Student: The target is a phage tail protein from Actinomycetes. Its sequence is: MLWKAGSMQLIDSEGHGVELRIVGYQFPDAADLRIRRSWLVIEGSAYSPQGDWPFRWQAMTPPEAVALKQWLQRVANVLVGGERPITQLRFTEPNLALSFDTSEAEPIELSISLDLEFSPPWQRRTRAGNPYVVSCRLTGGSISAAASEWATEIEPYPG

The starting design is an 88-residue minibinder: MFNFFFGFFFLDNLDFNEREDGAPSEEQVEEAAKSLLELIKEFLEFAKNATPSDRKDLKNFLGFVPNSVRMLGTMIKYYLEGEARKAQ

Predicted complex (target, then binder):
Amino acid sequence: MLWKAGSMQLIDSEGHGVELRIVGYQFPDAADLRIRRSWLVIEGSAYSPQGDWPFRWQAMTPPEAVALKQWLQRVANVLVGGERPITQLRFTEPNLALSFDTSEAEPIELSISLDLEFSPPWQRRTRAGNPYVVSCRLTGGSISAAASEWATEIEPYPG
Amino acid sequence: MFNFFFGFFFLDNLDFNEREDGAPSEEQVEEAAKSLLELIKEFLEFAKNATPSDRKDLKNFLGFVPNSVRMLGTMIKYYLEGEARKAQ
């Protein structure tokens, strides 16, 4: 299979982080436009010191996907005088959340929270469902590239 | 122009990330709950009048309802977390 659309990658020099892609709308055949354009199927993989795993769920709406792009753009520019974004970005589905921390210089530390259907398979047997957090340390340039990749991913999916 | 589902417009009313602590307000949670009630009413009316040719749309509508329930639950959780932080 050839990779035509690519994915968004937030992966540091140690190979830790995530990759994400939009598979499509959850209800692509719905006659009601609001239902058809309501939820996106998000697919990806996590890479952590304790293991790697794929995930897939209807984890974002199109406006939330745009919010992720905008948040990444703002985080990428925080060290070069850009307006500081909110520290934590959350979604109405709890599968994914992101936060950043940074000093006055690179790298920017991203914490990527993965819960429920996005959590690692070895946590699915625990009674307490705390999110698994993948930390990665990225440059502003790498985060900016991820924002651009995500902009391409979201383009076919208006809300 | 097909624009008859006025009772469940979620997109513009659920942006809580721009709030002070990233938590929805009580008002936003109440609006989400009211929207869910309207969605359920619309689903029931659609299902009551559905014909066999509506089977795909009925299935899609039925699949959409649980997403909206989980969304409300998530918003309530975030609201309560925000209230707990204020009490500290």

What is the site like?

Tutor: It is mostly loops. The target offers a nonpolar patch of Phe27, Ile35 and Trp39, the acidic Glu93 and Glu117, and a stretch from Arg90 to Thr92 with accessible backbone. The binder meets these mainly through helix 4. Every structure and outcome here is a computed prediction, with no binding measured.

Student: Is p.Ala23Val/p.Asn67Tyr/p.Arg70Lys tolerated in the binder without loss of affinity?

Tutor: No, predicted affinity falls, so the starting design remains the incumbent, our best so far. The binder's Arg70, in helix 4, lies against target Trp57, forms salt bridges with Glu93 and Glu117, and hydrogen-bonds to Asn95. Lysine keeps only Glu93. Binder Tyr67 retains target Gln26 and Trp39 and adds a hydrogen bond to Gln58, while loop position 23 stays marginal. Losing arginine's broad, branched tip is a plausible cause, though the changes are not separated.

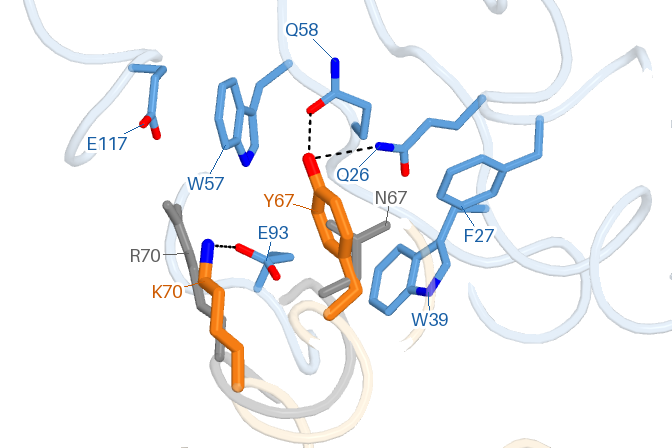
The changes p.Asn67Tyr/p.Arg70Lys, with old side chains gray, new ones orange and target residues, including Gln26, Trp39, Glu93 and Glu117, blue. Dashes in these pictures mark polar contacts in a single prediction; the text counts only contacts that most of the models share.

Student: Were the binder to carry p.Glu81Asn, how would it fare against the incumbent?

Tutor: Likely worse. Glu81, in helix 4, pairs its negative charge with target Arg90. The shorter, neutral asparagine makes no lasting contact, and binder Asn17 also loses touch with target Leu89. The salt bridge appears to be useful.

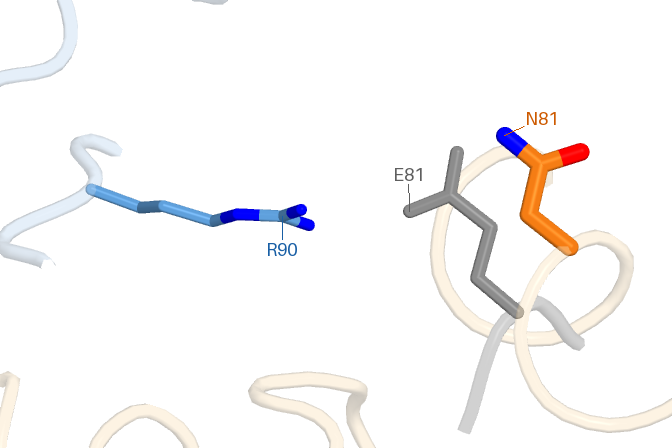
The change p.Glu81Asn beside target Arg90.

Student: Is p.Phe5Asp predicted to improve on the incumbent?

Tutor: No, they are roughly equal. Either side chain at this helix 1 position only grazes target Arg34, which may be why such different chemistry matters so little. Binder Lys56 gains a contact with target Asp29, but a tie leaves the incumbent in place.

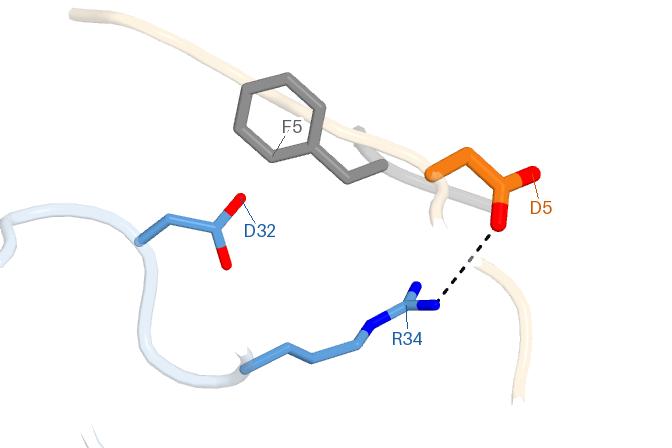
The change p.Phe5Asp with target Asp32 and Arg34.

Student: Does binding get worse or better with p.Asn60Ser?

Tutor: Neither, by the prediction. Asn60, in helix 4, rests against target Phe27 and Ala30. The smaller serine reaches only Phe27, so the Ala30 contact seems dispensable.

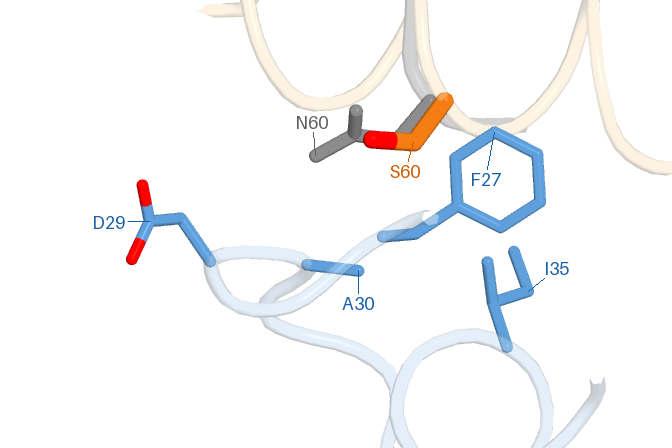
The change p.Asn60Ser with target Phe27, Asp29, Ala30 and Ile35.

Student: Does p.Phe8Ile/p.Phe64Val/p.Tyr78Arg make this a better binder?

Tutor: No, it is predicted to be far worse, and it cannot be reliably placed on the target. In the incumbent, Phe64 on helix 4 nestles among target Phe27, Ile35, Ser38 and Trp39, Tyr78 lies against target Arg90, and Phe8 has no stable contact. Valine may underfill the patch, and arginine may repel Arg90, but both are inferences from the old contacts.

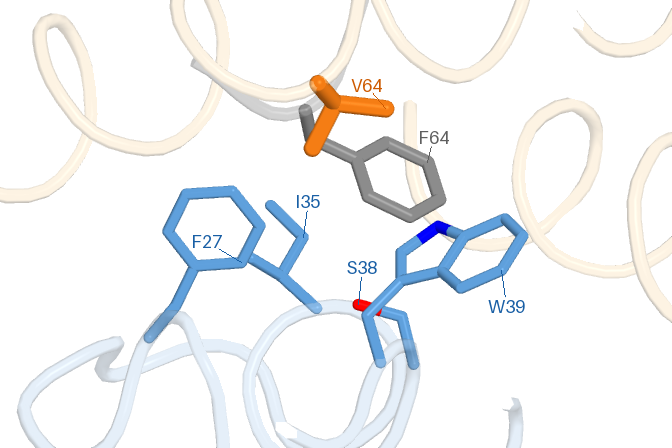
The change p.Phe64Val with target Phe27, Ile35, Ser38 and Trp39.

Student: Can the binder take p.Arg70Trp/p.Thr74Val/p.Tyr78Thr without losing affinity?

Tutor: No, affinity is expected to drop. Again the placement is too uncertain to give new contacts. Chemically, tryptophan cannot make Arg70's salt bridges, valine lacks the hydroxyl that lets Thr74 bond to the backbone of target Thr92, and threonine has no ring to lay against target Arg90. Any of these helix 4 changes could contribute.

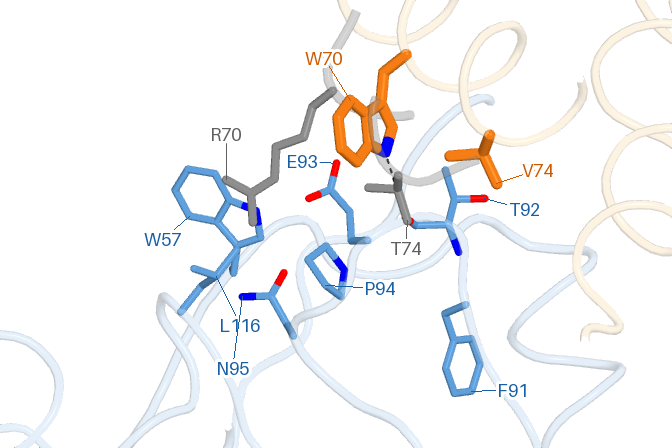
The changes p.Arg70Trp/p.Thr74Val with target Trp57, Thr92, Glu93 and Asn95.

Student: How would a design carrying p.Ala23Leu compare with the incumbent?

Tutor: Likely on par, so it is not kept. Alanine in this binder loop just brushes target Arg90, whereas the longer leucine settles against it. An added contact does not guarantee a gain.

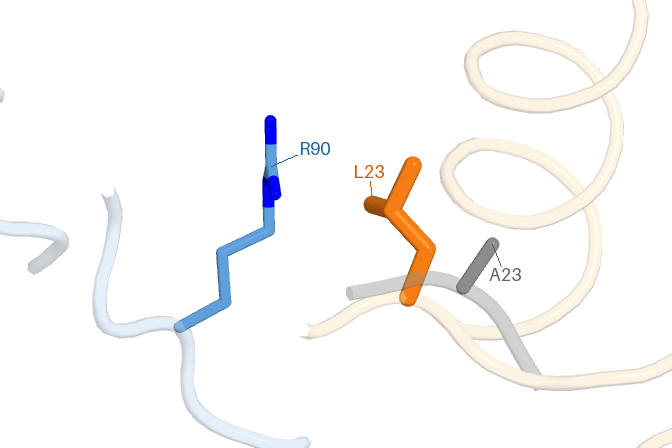
The change p.Ala23Leu beside target Arg90.

Student: Do the predictions rate p.Asn17Leu an improvement?

Tutor: Yes, and it becomes the incumbent. Asn17, in helix 2, touches target Ile86 and Leu89 and hydrogen-bonds to the Arg90 backbone. Leucine trades these for packing against target Glu64, Arg90 and Phe91. In the neighboring binder loop, Glu20 gains hydrogen bonds to target Thr87, and the Asp21 backbone bonds to target Arg90, while on helix 4 Phe61 leaves target Ile35. The nonpolar fit and new loop contacts seem to outweigh the losses.

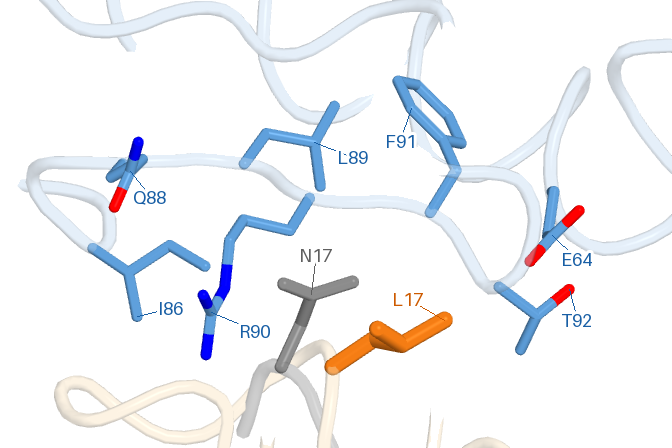
The change p.Asn17Leu with target Glu64, Ile86, Leu89, Arg90 and Phe91.

Student: With p.Phe8Leu/p.Pro66Lys/p.Ser68Gln added, is binding worse or better?

Tutor: Better, as modelled, so all three join Leu17 in the incumbent. In helix 4, Gln68 lies against target Trp39, which serine scarcely reaches. Binder position 8 still only skims target Arg34, position 66 has no consistent contact, and Asp21 loses its bond to target Arg90. The new packing may help, as may removing a proline from a helix, but no single change can take the credit.

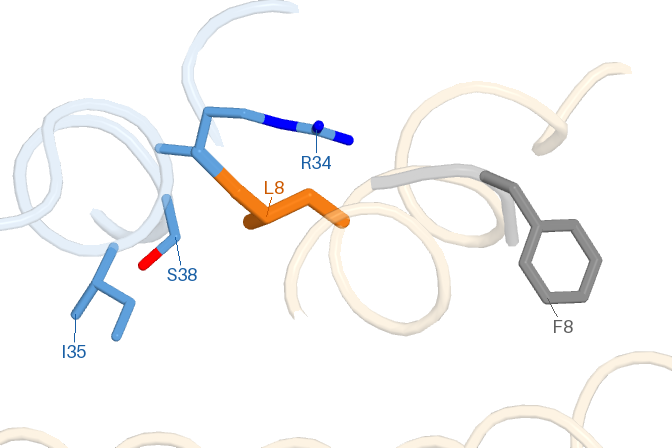
The change p.Phe8Leu, with the old binder laid onto the new pose, near target Arg34, Ile35 and Ser38.

Student: Does p.Phe4Tyr/p.Glu18Gly/p.Tyr78Phe give a better binder?

Tutor: No, a worse one is predicted. In the incumbent, Tyr78 both lies against target Arg90 and hydrogen-bonds to the backbone of target Phe91. Phenylalanine keeps only the packing. Binder Tyr4 makes firmer contact with target Arg34, and position 18 stays at the fringe of target Ile86, although glycine could loosen helix 2. This design alone cannot assign the blame.

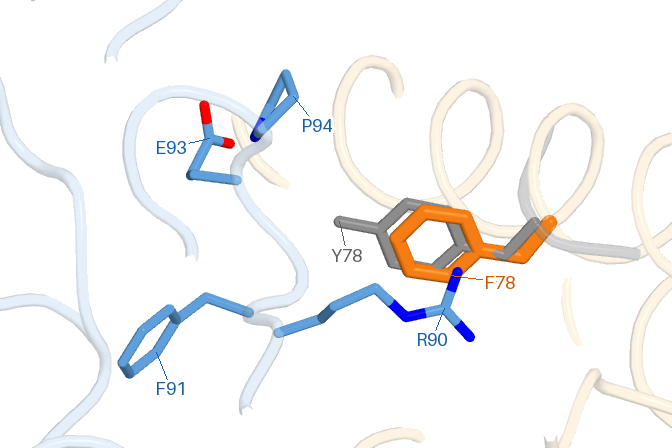
The change p.Tyr78Phe with target Arg90, Phe91, Glu93 and Pro94.

Student: Is p.Leu17Arg/p.Arg70His/p.Arg85Gly tolerated with affinity intact?

Tutor: No, the predicted loss is large. Binder Arg17 gains a salt bridge with target Glu64 but gives up Phe91. Binder His70 holds just a hydrogen bond to target Glu93 in place of arginine's network. Binder Leu14 loses its contact with target Thr92, and Glu20 its bonds to target Thr87. Gly85 removes a positive charge near target Arg90, and binder Gln68 gains a bond to target Trp39, but apparently the gains cannot compensate.

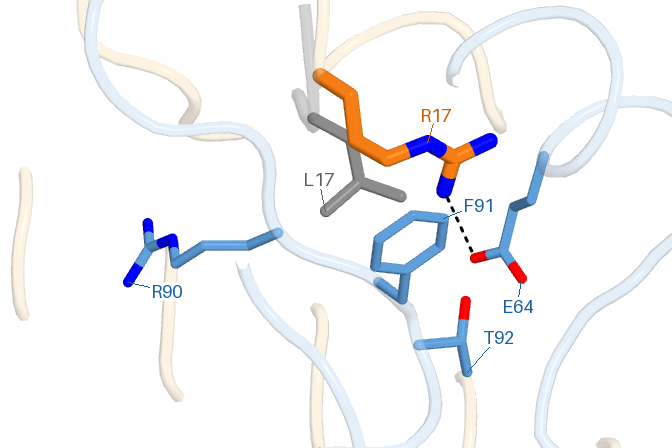
The change p.Leu17Arg with target Glu64, Arg90, Phe91 and Thr92.

Student: Were the incumbent to carry p.Tyr78Phe alone, how would it fare?

Tutor: Likely worse. The ring still meets target Arg90, but the bond to the Phe91 backbone disappears. Since only a hydroxyl is removed, this points to that hydrogen bond being valuable.

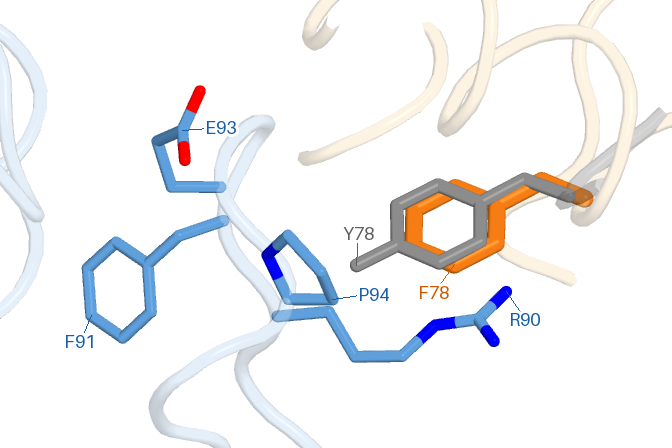
The change p.Tyr78Phe beside target Arg90 and Phe91.

Student: Is p.Leu8Asp/p.Glu20Ile/p.Phe64Ser predicted to be an improvement?

Tutor: No, a large step backward. Binder Ser64 hardly reaches target Phe27, leaving the patch without its ring. Binder Ile20 loses glutamate's packing with target Ile86 and bonds to Thr87, and Asp8 loses a glancing contact with target Arg34. Uncovering the nonpolar patch is probably costly, but the loop contacts go at the same time.

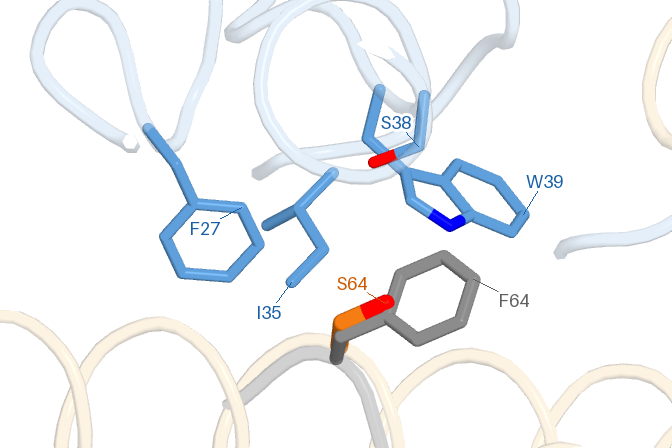
The change p.Phe64Ser with target Phe27, Ile35, Ser38 and Trp39.

Student: Does p.Phe64Tyr weaken or strengthen binding?

Tutor: Most likely neither, as computed, so Phe64 stays. Tyrosine gives up packing with target Phe27 but still covers Ile35, Ser38 and Trp39. That fits a patch that suits a large aromatic ring and can accommodate a hydroxyl.

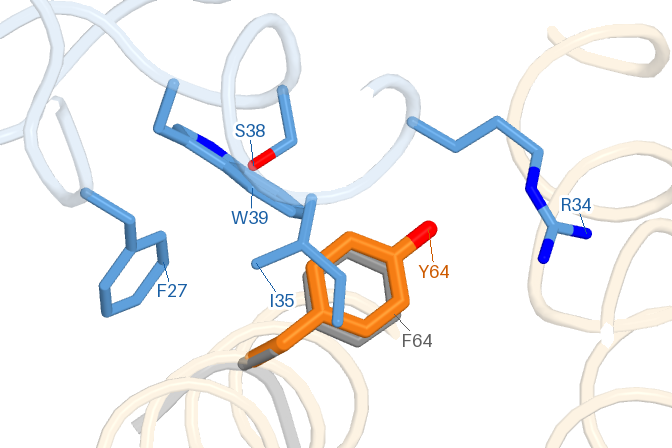
The change p.Phe64Tyr with target Phe27, Ile35, Ser38 and Trp39.

Student: Does p.Phe61Ala make it a better binder?

Tutor: No, it is predicted to be no different, and the incumbent stands. Phe61, in helix 4, touches target Ile35 in the starting design but has no persistent contact in the incumbent. Alanine has none either, so there is presumably little to lose.

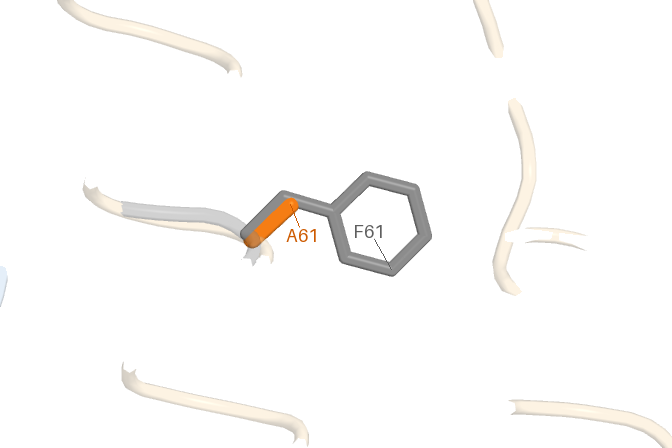
The change p.Phe61Ala, with no target residue close enough to be drawn.

Student: Which design is best overall?

Tutor: The one carrying p.Phe8Leu/p.Asn17Leu/p.Pro66Lys/p.Ser68Gln. It is predicted to be far better than the start, with a confidently modelled interface. Its sequence is: MFNFFFGLFFLDNLDFLEREDGAPSEEQVEEAAKSLLELIKEFLEFAKNATPSDRKDLKNFLGFVKNQVRMLGTMIKYYLEGEARKAQ

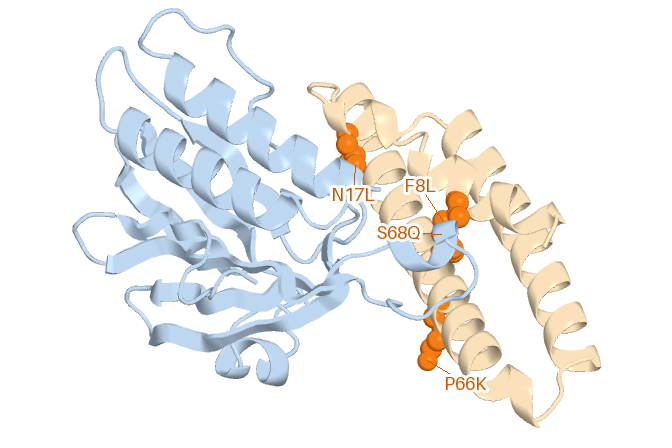
The whole final complex, with the target pale blue, the binder pale orange and side chains that differ from the start as orange spheres.

Student: What does this target want from a binder?

Tutor: The predictions favor a helix that combines aromatic packing with well-placed polar groups. Binder position 64 suits phenylalanine or tyrosine over target Ile35 and Trp39, with Asn67, Gln68 and Met71 also meeting that tryptophan. Position 70 appears to suit arginine, which reaches both target Glu93 and Glu117, though it is only ever changed alongside other positions.

The clearest evidence lies around target Arg90 and Phe91, where single changes favor leucine at binder position 17 for packing, tyrosine at 78 for its backbone hydrogen bond, and glutamate at 81 for its salt bridge. Binder Glu20 and Thr74 add hydrogen bonds to target Thr87 and Thr92, respectively.

The predictions argue against removing the hydroxyl at 78 or the charge at 81 and, less directly, against shrinking 64 or replacing Arg70. The single changes at binder positions 5, 23, 60 and 61 make little difference.